# A nanobody against a ketosteroid isomerase homolog

The target is a ketosteroid isomerase homolog from Ohtaekwangia. Its site combines a helical stretch, neighbouring strands and loops, with hydrophobic side chains lying beside polar and charged ones.

Target sequence: MSTQDETQAINTLIDEYGKALNTADSQSIIDLYSDEGLFFPNHYRTINKHHLISKSGTFLKNNHFSIVFEIKDVVANGEFAFVQSTSTTTVRNLEEEKGVTKTSRDLFVLRKEQNLWKIYRYIFNDMHK

Starting nanobody: QVQLQESGGGLVQAGGSLRLSCAASGRTDDIVQMGWFRQAPGKEREFVAAVLLLIGFTYYADSVKGRFTISRDNAKNTVFLQMNSLKPEDTAVYYCAGRVPDPDSSSRSTTVYWGKGTQVTVSS

A model of the two together, with the target as the first chain:
């Protein structure tokens, strides 16, 4: 595959991940992660694919979760790729009067498995305003 | 049904610190968000801080940013509010709140449960 084809496939993966999160589609979220995939939430324990599967859909719906990724850089080499992005997340406030928005920067490590890109590691941290 | 119990309130001088705790019991696996509100005499209850429990997102009222920190004990159904650089204006009853999905609903409806509150008094 050309470098342009790999970059396009990687961009598509990130877009599908954002869509799956925004529609609380737990099965699509599961399918996008490697079986060995790990998620590193802020100030929380590392979450493996199994734990993420069991909790994600209900959590996303009940908090009115919304996220937008803006890809900043993509580097692919062999069976691995690295994606730098920023994300803007909105969730319902406890008062339910308005949403609460937070900006983060993201690092994805992707691994090509059976000719498909998968999320192998995903970490984010808060951006100072 | 979820029950919330606050602790750690008290009297402290301006510039001091207090740490509030909120222990949850009952259907705690269903709690999706926890947070703190406060109410001073003669004022409406106002938001202070909250955390999304699965992913650890935190957010704060502007009046407490940089001074207060919300956190969670991963092994326990407990959230904390660390209050530093306290001011007389922080004097209030502090309430814990927890958001829980409504049972038997396919909709996005939720119920917010409230603790009984703990008094924080900041003297000048």
């Amino acid at each position: 595959m050309s470098t342009q084809d790999e970059t396009q496939a990687i961009n598509t993966l990130i877009d599908e991940y954002g869509k799956a999160l925004n529609t609380a589609d737990s099965q699509s979220i599961i399918d996008l992660y490697s079986d060995e995939g790990l998620f590193f939430p802020n100030h929380y324990r590392t979450i493996n694919k199994h734990h993420l599967i069991s909790k994600s859909g209900t959590f996303l719906k009940n908090n009115h979760f919304s996220i937008v990724f803006e890809i900043k850089d993509v580097v692919a080499n062999g069976e691995f790729a690295f994606v730098q992005s920023t994300s803007t997340t909105t969730v319902r406030n406890l008062e339910e009067e308005k949403g609460v928005t937070k900006t983060s920067r993201d690092l994805f490590v992707l691994r090509k498995e059976q000719n498909l890109w998968k999320i192998y590691r995903y970490i984010f941290n808060d951006m100072h305003k | 049904q979820v029950q919330l119990q606050e602790s750690g309130g008290g009297l402290v001088q301006a510039g001091g610190s207090l740490r509030l705790s909120c222990a949850a019991s009952g259907r705690t696996d269903d709690i999706v968000q926890m947070g703190w509100f406060r109410q001073a005499p003669g004022k409406e209850r106002e938001f202070v801080a909250a955390v999304l429990l699965l992913i650890g997102f935190t957010y704060y009222a502007d009046s407490v940013k940089g001074r207060f920190t919300i956190s969670r004990d991963n092994a326990k159904n407990t959230v904390f509010l660390q209050m530093n650089s306290l001011k007389p204006e922080d004097t209030a009853v502090y309430y814990c709140a927890g958001r829980v999905p409504d049972p038997d609903s396919s909709s996005r409806s939720t119920t917010v449960y409230w603790g009984k509150g703990t008094q924080v008094t900041v003297s000048s």

Residues are numbered sequentially along each chain, not by an antibody scheme. All structures and binding outcomes here are computed rather than measured. Each round makes replacements in the best design so far, initially the starting nanobody, and is compared with it.

## The CDR loops on the target's helix and strands

Round 1. Does I to L at position 55 do anything to binding at all?

Prediction: Yes, it weakens modelled binding, so I55 stays. This CDR2 residue rests against target F39 and F59, and the leucine variant cannot be placed reliably. Both side chains are hydrophobic and equal in size, which suggests that the position of the branch matters against these rings.

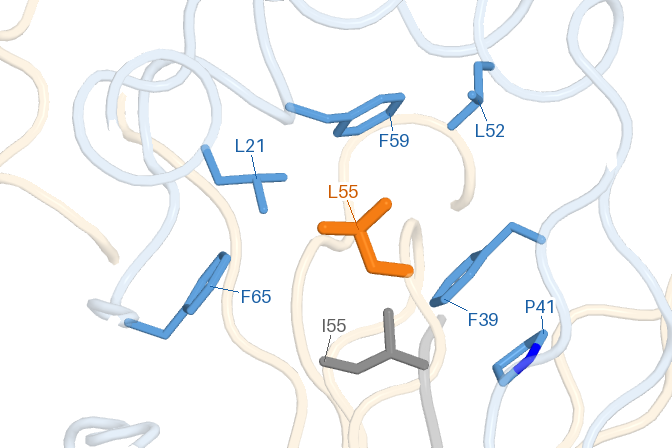
I to L at position 55 near target F39 and F59, with the old side chain gray, the new one orange and target residues blue. Here and below, any dashes link polar atoms that lie close in one sampled model; the description keeps to bonds found in a majority of the models.

Round 2. How do D to Y at position 29 and T to V at position 110 affect the bound state?

Prediction: The modelled complex is destabilised, and neither is kept. D29 in CDR1 only grazes target K55, while T110 in CDR3 contacts target N62 and hydrogen-bonds to R92. Valine lacks the hydroxyl for that bond, but with two replacements and no dependable structure, the cause is unresolved.

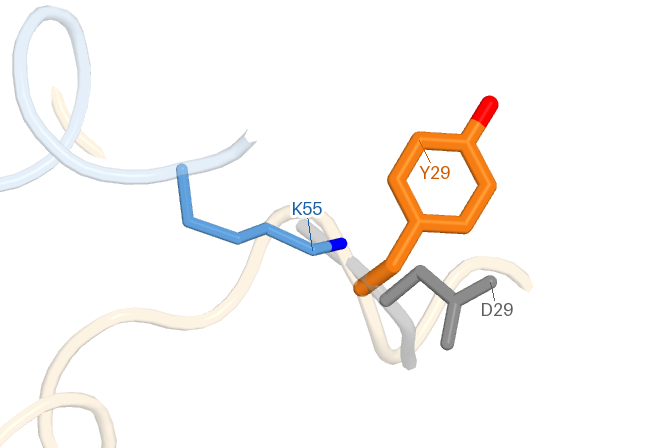
D to Y at position 29 near target K55, with the variant laid onto the earlier design's pose.

Round 3. What is the effect of Y to M at position 59 on affinity?

Prediction: Computed affinity decreases, so Y59 remains. This CDR2 tyrosine lies against target N93 and V100 and hydrogen-bonds to the backbone of L94. The variant's placement is uncertain, but methionine probably cannot substitute for a flat ring carrying a hydroxyl.

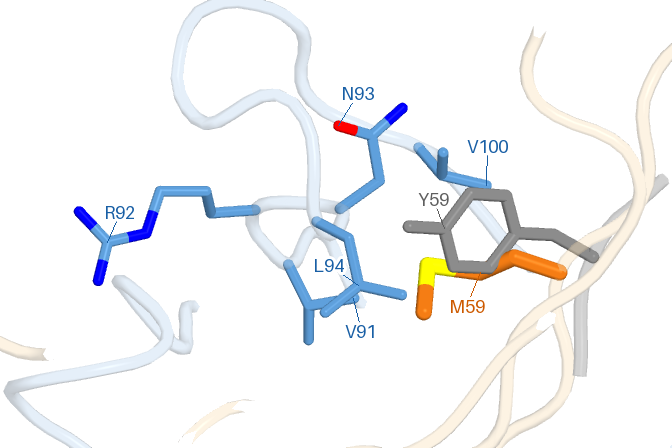
Y to M at position 59 beside target N93, L94 and V100.

Round 4. Before F to S at position 57 goes on the order sheet, does it hurt binding?

Prediction: Yes, binding is expected to suffer, and F57 is retained. Its ring extends from CDR2 onto target strand residues T89, K102 and F124. Serine yields no convincing bound arrangement, plausibly because it is too small and polar to cover that surface.

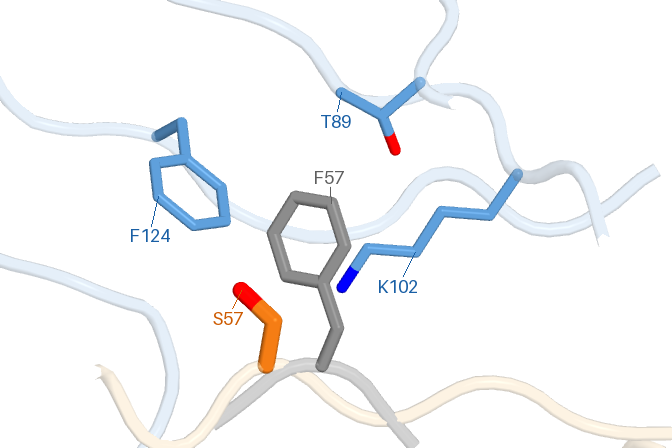
F to S at position 57 beside target T89, K102 and F124.

Round 5. Is binding preserved with F to L at position 57 and T to Y at position 58?

Prediction: No, predicted binding is reduced, and both are dropped. Next to the F57 ring, the backbone of binder T58 hydrogen-bonds to target K102. Leucine may fit the strands less well, or the bulky tyrosine may displace that backbone; the variant's structure is too uncertain to tell.

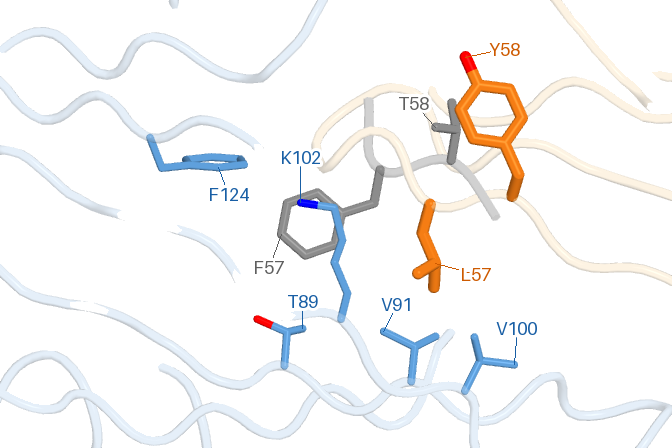
F to L at position 57 and T to Y at position 58 near target T89, V100 and K102.

Round 6. Does Q to D at position 33 make any difference to binding?

Prediction: Yes, modelled binding weakens, so Q33 stays. From CDR1, it hydrogen-bonds to target N63 and the R92 backbone and leans on L94. The variant has no reliable placement. Aspartate is shorter, is charged and cannot donate a side-chain hydrogen bond, any of which could break this bridge.

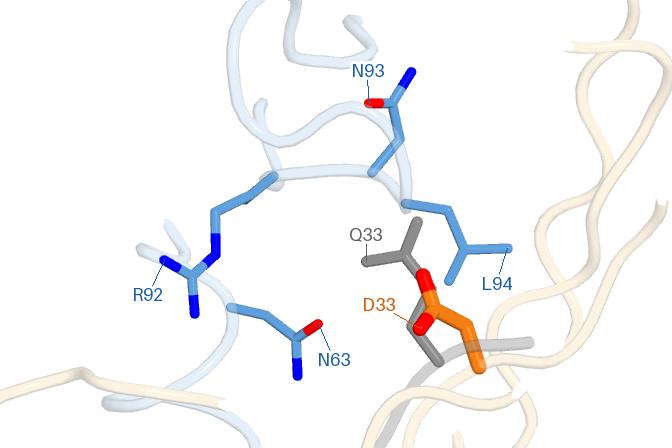
Q to D at position 33 among target N63, R92 and L94.

## The CDR2 patch and the CDR3 edge

Round 7. How would you characterise the impact of L to E at position 53 and L to F at position 54 on the bound state?

Prediction: The computed bound state is stabilised, and both replacements carry forward. In CDR2, position 53 only brushes target Y44 and F59 before and after. L54 contacts target I47, K55 and F59; F54 keeps these and adds target L52 and S56, although binder R108 loses its packing against target H64. The larger ring plausibly covers the patch more fully, but its contribution cannot be separated from that of E53.

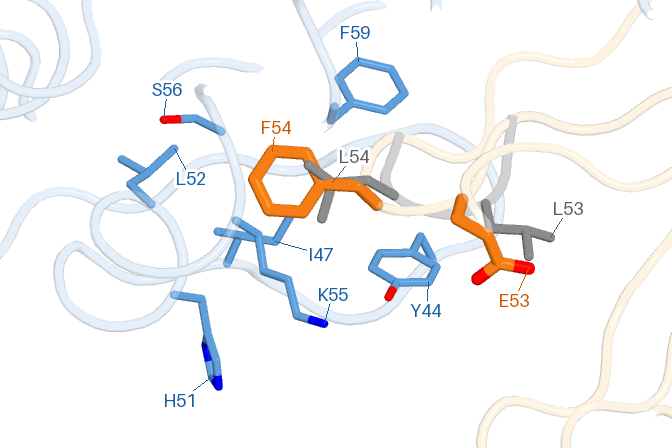
L to F at position 54 and L to E at position 53 near target Y44, I47, L52, K55 and F59.

Round 8. What happens to affinity with Y to R at position 59 and R to H at position 108?

Prediction: Expected affinity falls sharply, and neither is kept. R108 in CDR3 only skims target K61, N62, H64 and R92, whereas Y59 still holds against target N93, L94 and V100. No trustworthy complex emerges. Losing the tyrosine is a likely cause given round 3, though histidine may contribute.

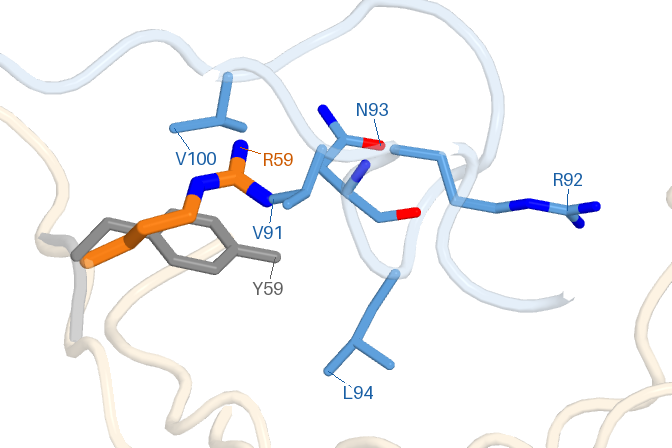
Y to R at position 59, laid onto the earlier design's pose, near target N93, L94 and V100.

Round 9. Would ordering G to D at position 35 with S to E at position 109 cost any binding?

Prediction: Yes, modelled binding suffers greatly, and both are discarded. G35 in CDR1 scarcely reaches target L94, and S109 in CDR3 scarcely reaches target N62. These light contacts do not explain the loss, and the variant cannot be positioned with confidence. One possibility is that position 35 has no room for a charged side chain.

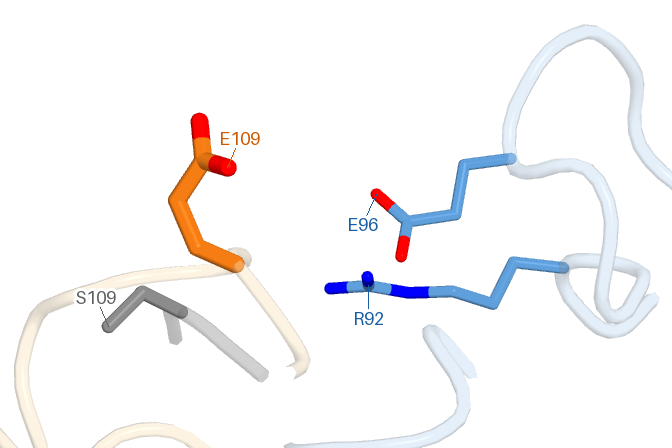
S to E at position 109, laid onto the earlier design's pose, near target R92 and E96.

Round 10. Does binding survive R to S at position 99?

Prediction: Yes, computed binding is essentially preserved, but without a gain R99 stays. This CDR3 arginine contacts target R92, L94 and E96, forms a salt bridge with E96 and hydrogen-bonds to the N93 and L94 backbones. Serine merely grazes L94. Elsewhere, binder R108 regains target H64, and binder T110 loses its bond to target R92. Repulsion between R99 and target R92 may offset some of the arginine's attractive contacts.

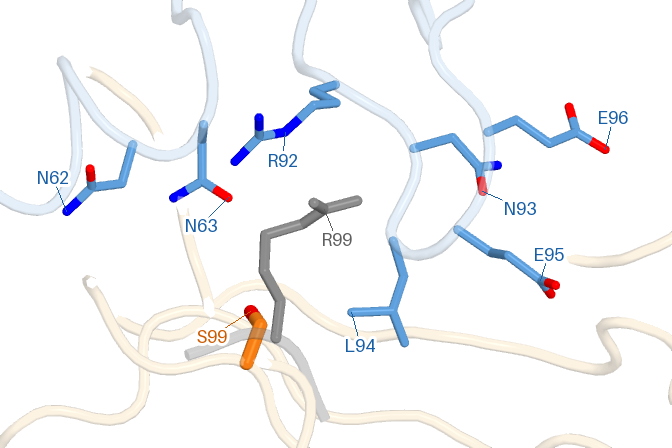
R to S at position 99 beside target R92, N93, L94 and E96.

Round 11. Do G to A at position 56 and F to V at position 57 alter binding at all?

Prediction: Yes, predicted binding is much weaker, and neither carries forward. In CDR2, G56 lightly touches target N42, and F57 now rests on target V91 and K102. The variant's bound geometry is unclear. Removing the ring fits rounds 4 and 5, but alanine could also restrict a turn that needs glycine.

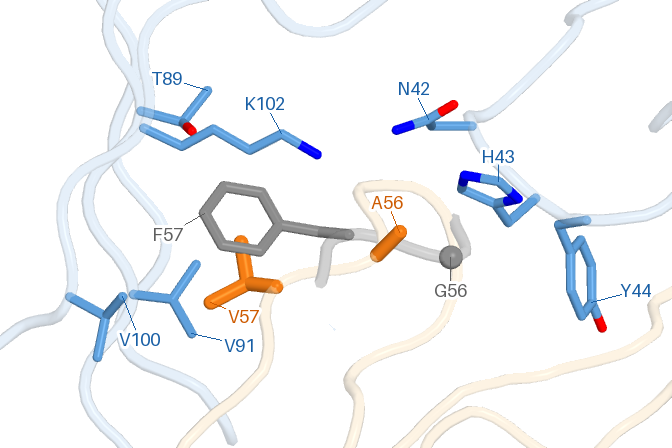
F to V at position 57 and G to A at position 56 near target N42, V91 and K102.

Round 12. How does the bound state respond to F to K at position 54 and S to D at position 107?

Prediction: It is destabilised in the model, so both are dropped. S107 in CDR3 has no consistent target contact, while F54 covers the patch around target I47, K55 and F59. Lysine would bring positive charge near K55 and its hydrophobic neighbours, a plausible penalty, though this paired variant gives no dependable structure.

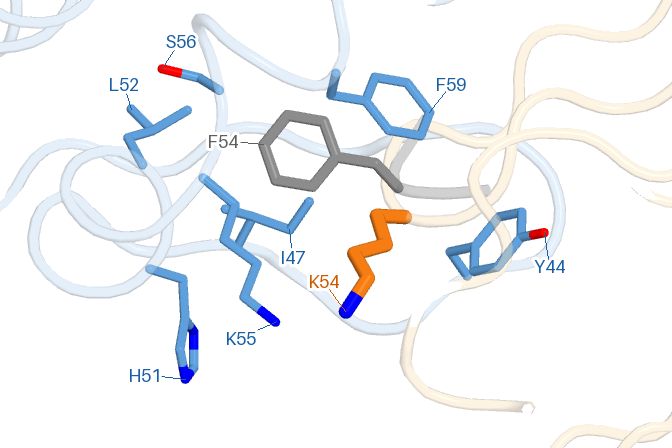
F to K at position 54 near target I47, L52, K55 and F59.

## Around target F59, N62, N63 and L94

Round 13. How do V to I at position 32 and P to N at position 101 affect affinity?

Prediction: Computed affinity increases, and both join the best design so far. In CDR1, I32 keeps valine's contacts with target N62 and N63 and also reaches F59. In CDR3, P101 simply rests on target N62, whereas N101 hydrogen-bonds to it and contacts target T58. Binder F54 loses target S56. Added hydrophobic reach and an amide partner for N62 could each help.

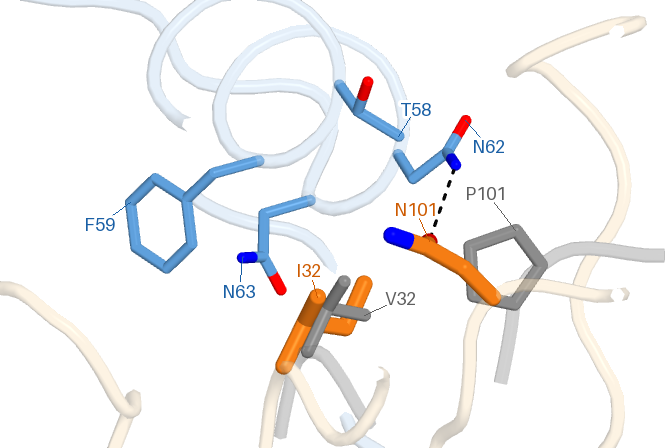
V to I at position 32 and P to N at position 101 beside target T58, F59, N62 and N63.

Round 14. Before S to P at position 109 is ordered, does it harm binding?

Prediction: No, it is expected to be essentially neutral, and S109 remains. Either residue makes only glancing contact with target N62, suggesting that this CDR3 side chain contributes little directly. Binder F57 gains a contact with target V100, without a discernible benefit.

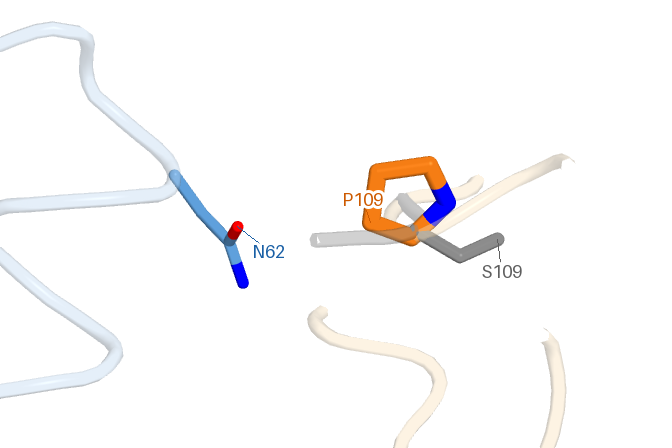
S to P at position 109 near target N62.

Round 15. Is binding maintained with Q to N at position 33?

Prediction: No, modelled binding is greatly reduced, and Q33 stays. Glutamine still links target N63 to the R92 backbone, while the asparagine variant finds no convincing placement. Asparagine keeps the amide but is one carbon shorter. Together with round 6, this suggests that reach matters even when the chemistry is retained.

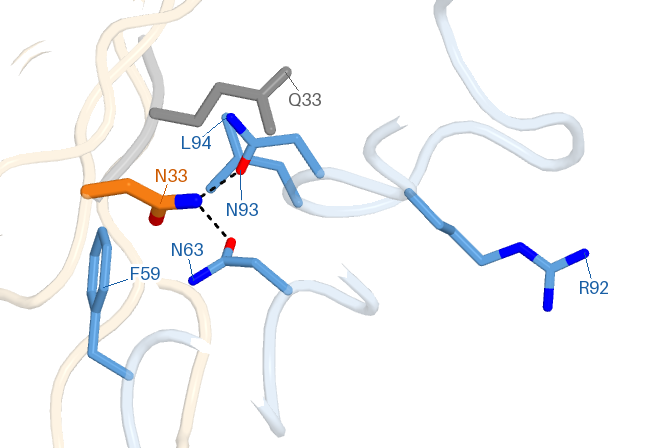
Q to N at position 33 among target N63, R92 and L94.

Round 16. Do L to V at position 52 and D to N at position 102 do anything to binding?

Prediction: Yes, they strengthen predicted binding, and both are kept. Binder L52 in CDR2 contacts target F59, N63 and V91, but valine retains only F59. Position 102 in CDR3 makes no lasting target contact either way. Binder N101 gains a hydrogen bond to target T58, while binder Q33 and R99 lose packing against target L94, and R99 loses its bond to the target N93 backbone. These contacts do not readily explain the gain.

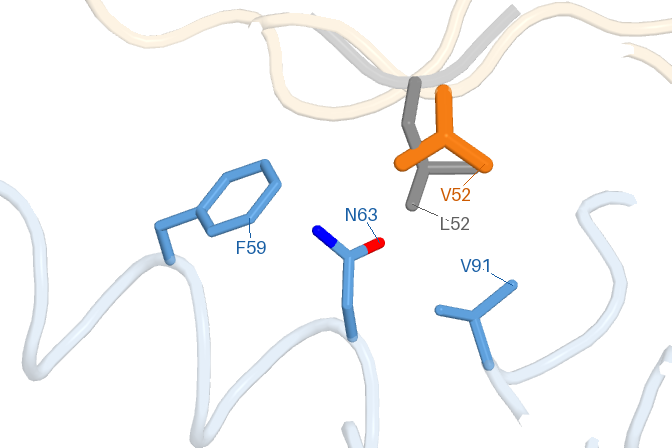
L to V at position 52 near target F59, N63 and V91.

Round 17. What do D to S at position 30 and I to T at position 32 do to the bound state?

Prediction: The modelled complex is strongly destabilised, and neither CDR1 replacement is kept. S30 loses the salt bridge that D30 makes with target K55, and T32 only brushes target F59, N62 and N63. Binder V52 and I55 also lose their packing against F59, although E53 gains some. The missing charge pair, poorer hydrophobic cover of F59, or both may be responsible.

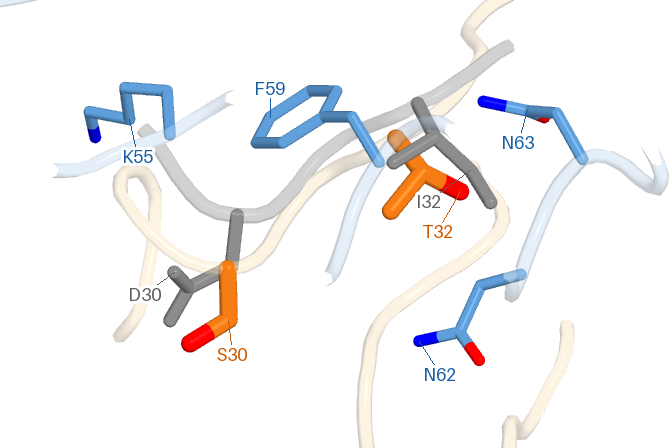
I to T at position 32 and D to S at position 30 near target K55, F59, N62 and N63.

Round 18. What effect does V to L at position 112 have on affinity?

Prediction: Computed affinity increases, and L112 is kept. Valine at this CDR3 position has no persistent target contact, whereas the longer leucine reaches target L94. Binder Q33 also regains L94, and binder T110 hydrogen-bonds to target E96. Binder R99 no longer sits against the like-charged target R92, and framework F47 loses target E95. Better burial of L94 and less repulsion plausibly account for the gain.

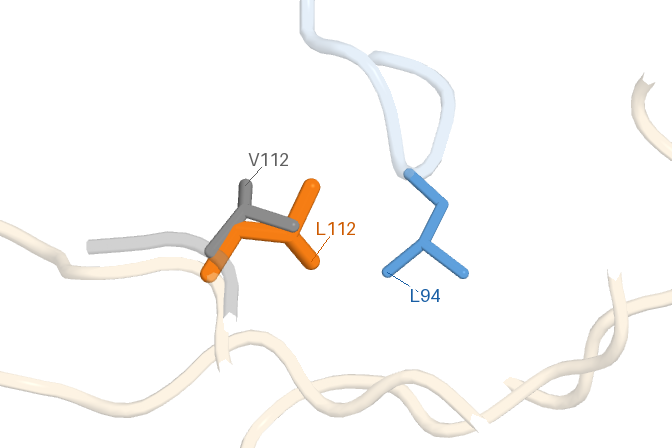
V to L at position 112 beside target L94.

## The whole interface

The best design overall comes from round 18. It carries I32, V52, E53, F54, N101, N102 and L112, has a confidently modelled interface and is predicted to bind far better than the starting nanobody.

Final sequence: QVQLQESGGGLVQAGGSLRLSCAASGRTDDIIQMGWFRQAPGKEREFVAAVVEFIGFTYYADSVKGRFTISRDNAKNTVFLQMNSLKPEDTAVYYCAGRVNNPDSSSRSTTLYWGKGTQVTVSS

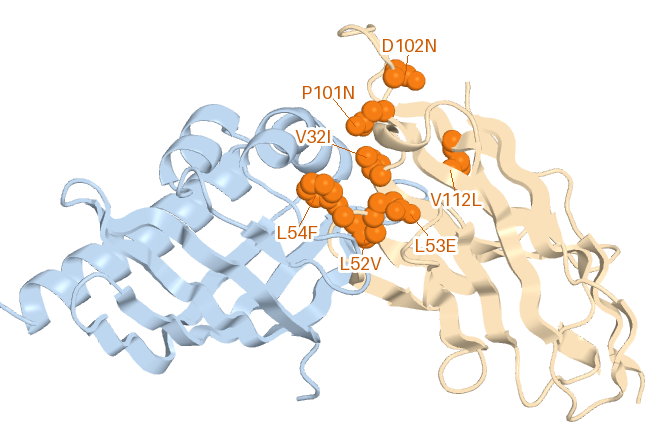
The final complex, with the target pale blue, the binder pale orange and side chains that differ from the start as orange spheres.

The predictions favor well-fitted hydrophobic cover for target F59 and its neighbours, supplied by binder I32, V52, F54 and I55, although only I55 is tested alone. They favor aromatic rings at binder positions 57 and 59 along the target's strands and adjoining loop, and a leucine at 112 that reaches target L94.

Among polar contacts, they favor the full length of glutamine at 33, spanning target N63 and the R92 backbone. Binder N101, bonded to target T58 and N62, and an acidic residue at binder position 30 have support only from paired replacements. Positions 99 and 109 tolerate serine and proline respectively.

The predictions argue against shortening Q33, moving the branch of I55 or removing the rings at 57 and 59. With less certainty, they also disfavor a polar residue at 32, a positive charge at 54 and side chains in place of G35 or G56.